# Nanobody mutations at the interface with an Activator of Hsp90 ATPase homologue domain

The target is the Activator of Hsp90 ATPase homologue 1/2-like C-terminal domain-containing protein from Paenibacillaceae.

Target sequence: MSDVGIKREIFIEAKPSTIFSYFTDAAKLCLWLGQQAKLEPAESGRIEIDMNGHDIVLGTFKTIDPYERIVFTWGWKGSDVHPPGSSIVDIALKPDAGGTWLHLQHSSVPESERECHEDGWNRNLPQLRDVLTNDGTIGQGA

Starting nanobody, numbered sequentially rather than by an antibody scheme: DVQLQASGGGSVQAGGSLRLSCVASQNTSDFFAAGWYRQVPGSQRERVALIGRGAAIYAGSVEGRFTISRDNAKNSIYLQMNNLKPEDSAVYYCRAYRGGSYWGQGTQVTVSS

This is the structural model for those sequences.
């Protein structure tokens, strides 16, 4: 049932400190999520992410535990259904051999918006992994 | 399925400028990010610059001298390289990200003192 929220996990071949900076630095965040952001990465600090020129995420940081955990609220500017601050994104970073497991939980998402947020995370989390993976492979076709 | 064609390399004296171009076979508006990497023989490829949909980051060694940009109307990604140093000599590769990543062929940059 939807009351447990959206849960995802992904392995990223990067250190927790590197991944953490892609959630707390606006320029780095926008390499994988949205196009412009204003971030105040401290407890109660503001979050504003312009996703595409129309859809703007507004929220606040709740927990900033370097390089282990980031919790922030989420919601859409001008939305009655999913207003600013009404849902919660909880990121945990767990080091493991060769990289880091990222665990994401997005709770209190309205049921009517669950599928689109699941689709968003299914798209955006691999983008984060891809920009952080330094494989050196030449992209010429075989 | 995305093909990238890099160009604009060449030889230049230290202090000079070059502009690298990378033309994509598909709409660059579909890429969530794109970048330039460089490699000298015997070393791993290093990221020089990466641009998302609106923001860019740079390696510390090139910050203030290089500028990455994208022009989606021309399906192109650019690297403007100013105040070039011999240490910037390398093969430069563009990279684009859309459900994985794609690399262009390298273009040689040679900076002589």
């Amino acid at each position: 049932m939807s009351d447990v929220g959206i849960k995802r996990e992904i392995f990223i071949e990067a250190k927790p400190s590197t991944i953490f900076s892609y959630f707390t630095d606006a320029a780095k965040l926008c390499l994988w999520l949205g196009q412009q952001a204003k971030l105040e990465p401290a407890e109660s600090g503001r979050i504003e992410i312009d996703m595409n020129g129309h859809d703007i995420v507004l929220g606040t940081f709740k927990t900033i535990d370097p390089y282990e955990r980031i919790v922030f609220t989420w919601g859409w500017k001008g939305s009655d259904v999913h207003p600013p601050g009404s849902s919660i994104v909880d990121i945990a970073l767990k080091p493991d051999a060769g990289g880091t497991w990222l665990h994401l939980q997005h709770s209190s998402v309205p049921e009517s918006e669950r599928e689109c947020h699941e689709d968003g995370w299914n798209r955006n989390l691999p983008q984060l992994r891809d920009v952080l993976t330094n494989d050196g492979t030449i992209g010429q076709g075989a | 399925d995305v093909q990238l064609q890099a160009s604009g390399g060449g030889s230049v004296q230290a202090g000079g400028s070059l502009r690298l171009s990378c033309v994509a076979s598909q709409n660059t508006s579909d890429f969530f990010a794109a970048g330039w990497y460089r490699q000298v023989p015997g070393s791993q490829r290093e990221r020089v610059a990466l641009i998302g949909r609106g923001a860019a980051i740079y390696a510390g060694s090139v910050e203030g001298r290089f500028t990455i940009s994208r022009d989606n109307a021309k399906n192109s990604i650019y690297l403007q390289m100013n105040n070039l140093k011999p240490e910037d000599s390398a093969v430069y590769y563009c990279r684009a990200y859309r459900g994985g990543s794609y690399w262009g062929q390298g273009t040689q940059v040679t900076v002589s003192s």

All structures and binding outcomes described here are computed predictions, and none comes from a laboratory measurement.

## The flanks of CDR3 and CDR2

The first trial introduces Ser101Arg into the binder's CDR3, where serine has no stable contact with the target. Predicted binding is improved, and the variant becomes the parent, the design against which mutations are judged until another outranks it. Arg101 lies against target Asp130 and Thr133, while binder Arg95 loses its salt bridge to Asp135 and binder Gly100 its backbone hydrogen bond to Asp130. A long, positive side chain probably suits this acidic surface well enough to outweigh those losses.

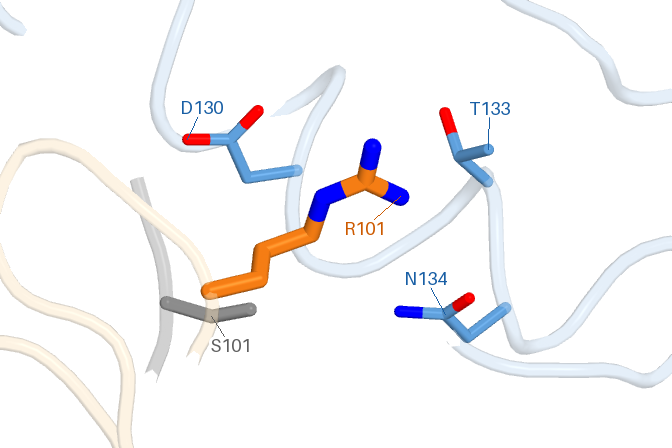
Ser101Arg near target Asp130, Thr133 and Asn134, with the old side chain in gray, the new one in orange and target residues in blue. Each close-up shows one of several predicted models, with close polar atoms joined by dashes; the description keeps to bonds found in a majority of the models.

In CDR2, Gly54Lys replaces a residue that only grazes target Gln35. The variant ranks higher and is the new parent. Lys54 extends along Gln35 and Gln36, covering strand surface that glycine cannot reach. Elsewhere, target Asp135 exchanges a salt bridge with binder Arg47 for bridges with Arg95 and Arg101, so the benefit may not be wholly local.

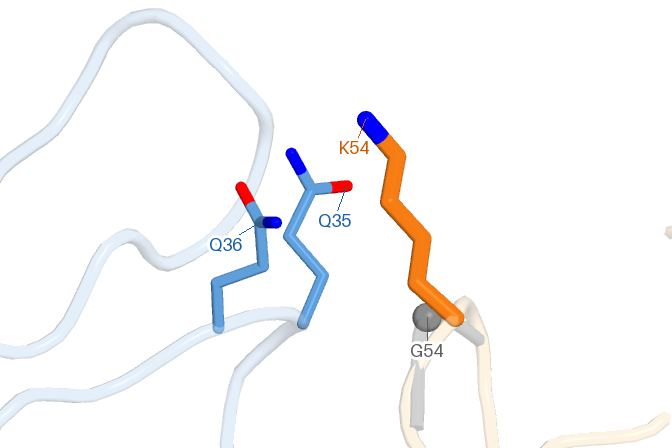
Gly54Lys beside target Gln35 and Gln36.

Arg101His changes the binder side chain that now meets target Asp130 and Thr133 and pairs with Asp135. This mutation is expected to hurt, and arginine stays. His101 keeps only a faint contact with Asp130. Shorter and mostly uncharged, histidine apparently lacks the reach and charge that this patch favors.

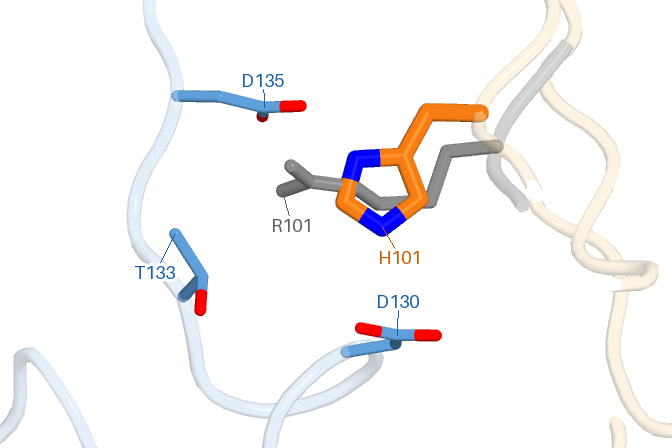
Arg101His with target Asp130, Thr133 and Asp135.

## Around target Leu31 and Val131

Binder Leu50, in CDR2, rests on the helical target residues Leu31 and Val131. With Leu50Met, predicted binding is essentially unchanged, and the parent is retained. Methionine reaches the same residues, and binder Glu46 gains a contact with target Ile138. A flexible hydrophobic side chain of similar volume seems able to stand in for leucine.

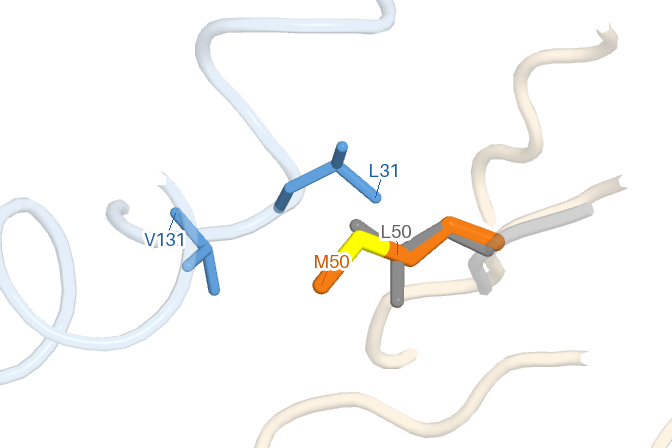
Leu50Met against target Leu31 and Val131.

Leu50Phe presents an aromatic ring to the same pair of target residues. The variant ranks far lower and is discarded. Its position on the target cannot be predicted reliably, so there are no new contacts to interpret. One possibility is that the rigid ring does not fit a space that accepts leucine and methionine.

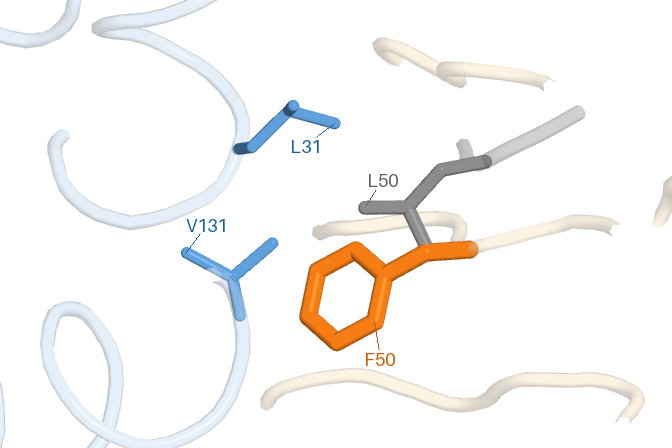
Leu50Phe with target Leu31 and Val131.

Tyr97Leu alters a CDR3 residue that covers target Asp130 and Val131. Predicted binding is reduced, so tyrosine remains. Leucine still meets both residues, but neighboring contacts shift. Binder Arg95 trades its Asp135 salt bridge for a hydrogen bond to the Thr133 backbone, and Arg101 pairs with Asp130 while approaching the like charge of target Arg129. The flat ring may support this arrangement better than a branched chain.

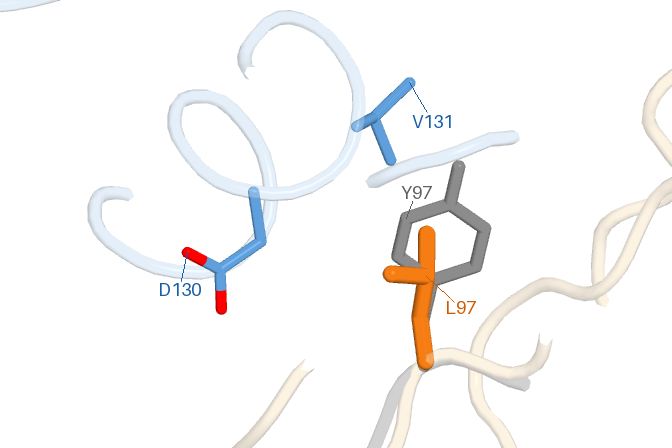
Tyr97Leu over target Asp130 and Val131.

## CDR2 and the helix bearing Ala27 and Leu31

Binder Ala56 makes only marginal contact with target Ala27, and the next trial tests Ala56Asp. The mutation is expected to hurt severely and is not kept. Asp56 has the same marginal contact, so the contacts do not explain the loss. The carboxylate might be poorly solvated here or might disturb the shape of CDR2.

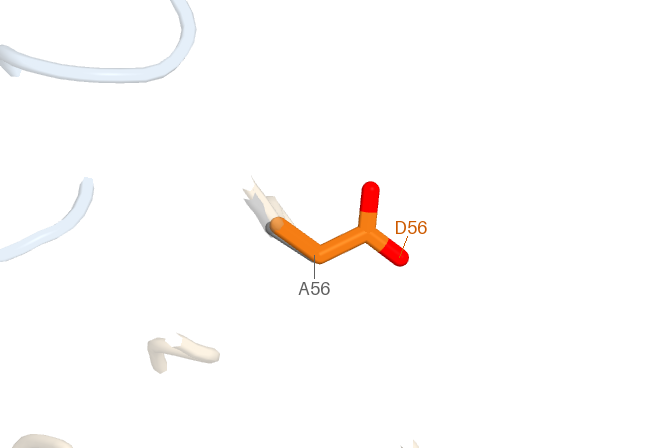
Close-up of Ala56Asp, with no target residue near enough to be drawn.

Leu50Ser puts a small polar residue where the binder's leucine meets target Leu31 and Val131. Predicted binding is greatly reduced, and the parent stands. No dependable arrangement of the complex emerges. Serine presumably leaves the hydrophobic patch uncovered, suggesting that the position needs nonpolar bulk as well as a suitable shape.

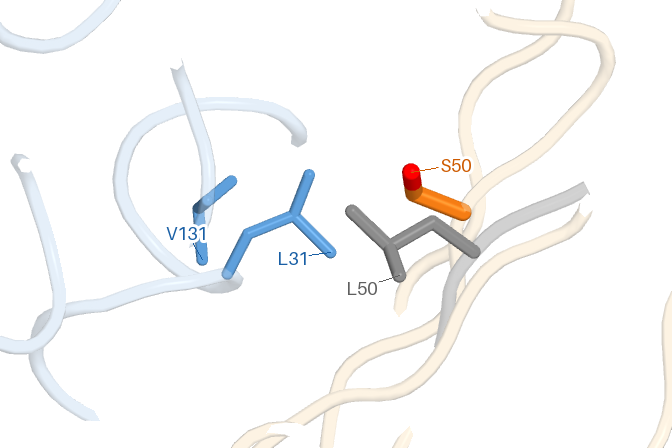
Leu50Ser with target Leu31 and Val131.

Ile57Leu moves the branch point of a CDR2 side chain lying against target Ala27 and Leu31. This variant ranks lower and is set aside. Leu57 keeps Leu31 but meets Lys28 in place of Ala27. Since the two side chains are isomers, the difference probably lies in how their shapes fit the helix.

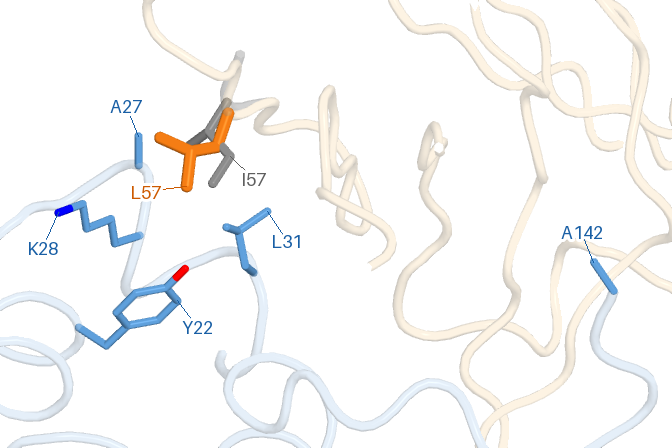
Ile57Leu among target Tyr22, Ala27, Lys28, Leu31 and Ala142.

Gly52Met adds a long side chain to CDR2, where glycine just brushes target Cys30 and Leu31. A large reduction in binding is predicted, and glycine is retained. The modelled placement of the nanobody becomes uncertain. There may be no room for methionine so close to the helix, or the loop may need glycine's backbone freedom.

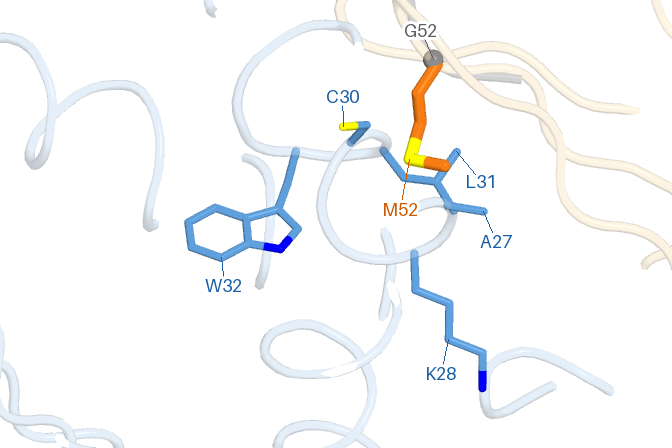
Gly52Met, laid onto the parent's pose, with target Ala27, Lys28, Cys30, Leu31 and Trp32.

## The binder face opposite Gln127, Asp130 and Val131

In CDR1, binder Phe32 spans target Gln127 and Val131. Its replacement in Phe32Leu ranks far lower and goes no further. Leu32 holds Gln127 but loses Val131, and the salt bridge between binder Arg95 and target Asp135 also disappears. Hydrophobicity alone seems insufficient without the breadth of the ring.

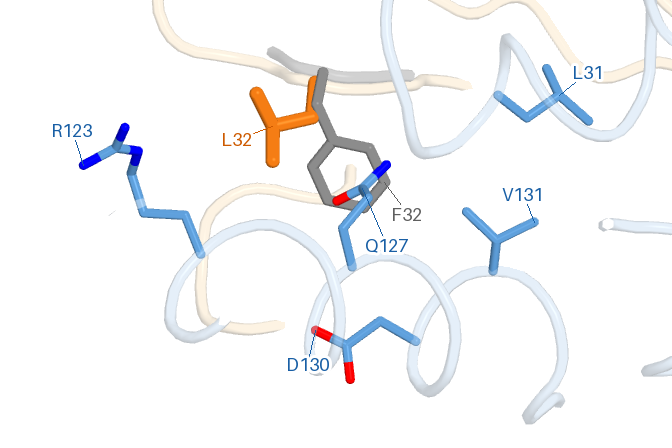
Phe32Leu with target Leu31, Arg123, Gln127, Asp130 and Val131.

Gly99Asp concerns a CDR3 residue in glancing contact with target Asp130. The mutation is expected to help, and this variant takes over as parent. Asp99 has no persistent target contact, but binder Arg101 gains a salt bridge to Asp130. The effect is plausibly indirect, through the conformation of the loop. That bridge also appeared with Tyr97Leu, however, so it does not guarantee a higher rank.

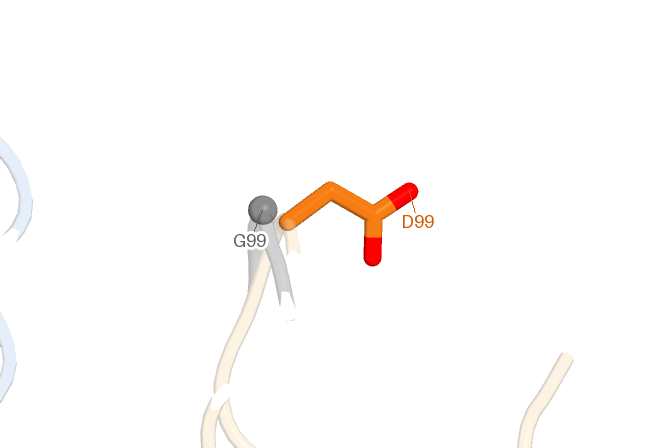
Close-up of Gly99Asp, with no target residue within drawing range.

Phe32Arg exchanges the binder's ring over target Gln127 and Val131 for a long, charged chain. Predicted binding falls sharply, leaving the parent in place. Arg32 hydrogen-bonds to the backbone of target Cys30, Leu31 and Gly34 and lies against Leu31, Trp32 and Gln127. It abandons Val131, and binder Ile57 loses contact with target Lys28. The new bonds probably cannot repay the loss of the ring and the cost of confining a charge.

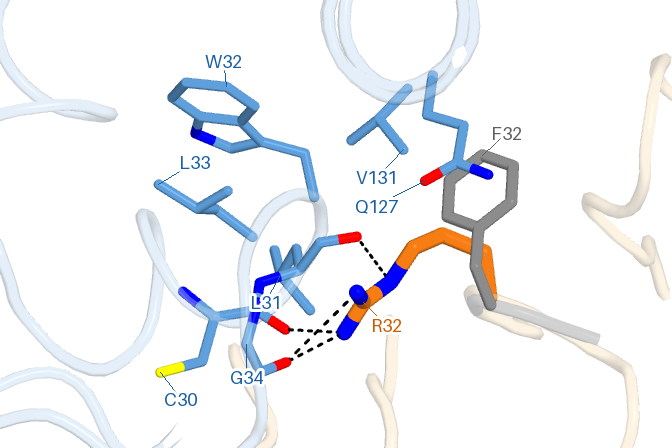
Phe32Arg with target Cys30, Leu31, Trp32, Leu33, Gly34, Gln127 and Val131.

Leu50Trp places the largest side chain at the binder's contact with target Leu31 and Val131. It ranks far below the parent and is dropped. As with phenylalanine and serine, the prediction settles on no trustworthy complex. Taken together, the substitutions suggest a hydrophobic site of restricted size, which tryptophan would overfill.

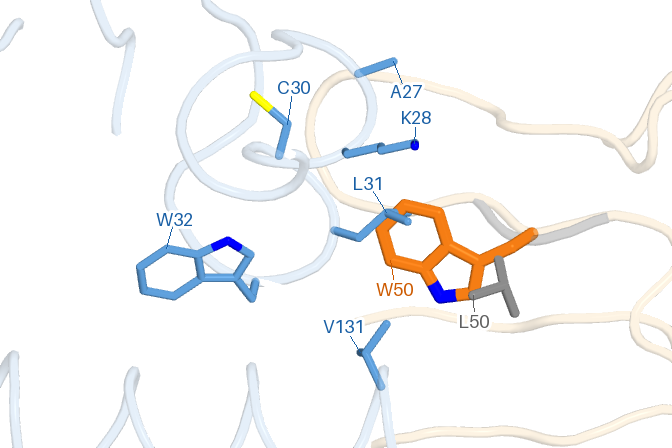
Leu50Trp, superimposed on the parent's pose, with target Ala27, Lys28, Cys30, Leu31, Trp32 and Val131.

Tyr97Phe removes the hydroxyl from the binder ring covering target Asp130 and Val131. The ranking is about level, so the parent keeps tyrosine. Phe97 preserves both contacts. Binder Arg45 gains a backbone hydrogen bond to Asn134 and a contact with Gly136, Arg95 bonds to the Thr133 backbone, and Arg47 loses its bond to the Val131 backbone. Read alongside Tyr97Leu, this suggests that the ring matters more than its hydroxyl.

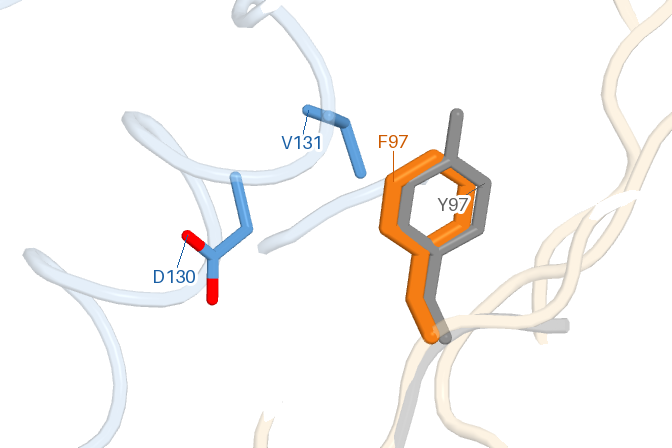
Tyr97Phe over target Asp130 and Val131.

Phe32Thr substitutes a short polar residue for the binder's phenylalanine at target Gln127 and Val131. It is expected to hurt badly and is not adopted. Thr32 touches Gln127 and hydrogen-bonds to it, but does not reach Val131. Leucine, arginine and threonine all forfeit that contact, which points to coverage of Val131 as a likely role of the ring.

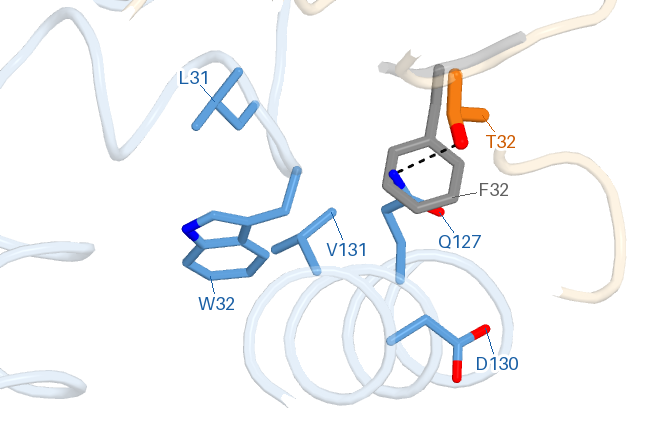
Phe32Thr with target Leu31, Trp32, Gln127, Asp130 and Val131.

## The interface as a whole

The best design overall is Gly54Lys/Gly99Asp/Ser101Arg. It ranks far higher than the starting nanobody, and its interface is predicted with confidence.

Its sequence: DVQLQASGGGSVQAGGSLRLSCVASQNTSDFFAAGWYRQVPGSQRERVALIGRKAAIYAGSVEGRFTISRDNAKNSIYLQMNNLKPEDSAVYYCRAYRDGRYWGQGTQVTVSS

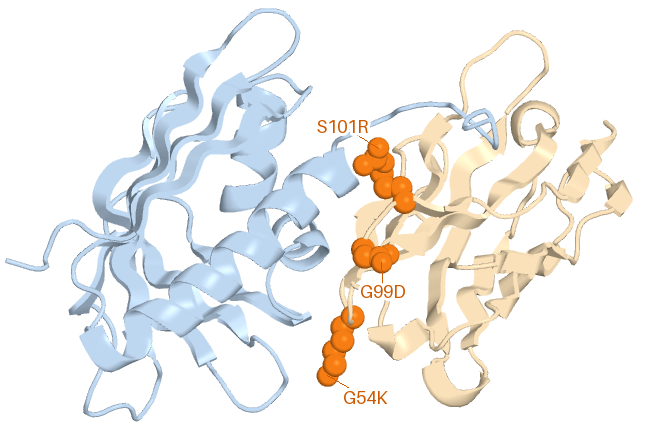
The whole final complex, with the target in pale blue, the binder in pale orange and side chains that differ from the start as orange spheres.

The predictions favor a closely fitted hydrophobic center over target Leu31 and Val131. In the binder, this means phenylalanine at position 32, leucine or methionine at 50, an aromatic ring at 97, and isoleucine rather than leucine at 57. Framework Arg47 adds hydrogen bonds to target Tyr22 and the Val131 backbone, although it was never varied.

At the margins, the predictions favor long, positive side chains: Arg101 joins Arg95 at the acidic patch of target Asp130 and Asp135, and Lys54 joins Arg53 at the strand bearing Gln35 and Gln36. Aspartate is preferred to glycine at binder position 99, apparently for an indirect reason.

The changes predicted to be most damaging are removal of the ring at binder position 32, an aromatic or small polar residue at 50, methionine at 52 and aspartate at 56. Histidine at 101 and leucine at 57 or 97 carry smaller but clear predicted costs and are also best avoided.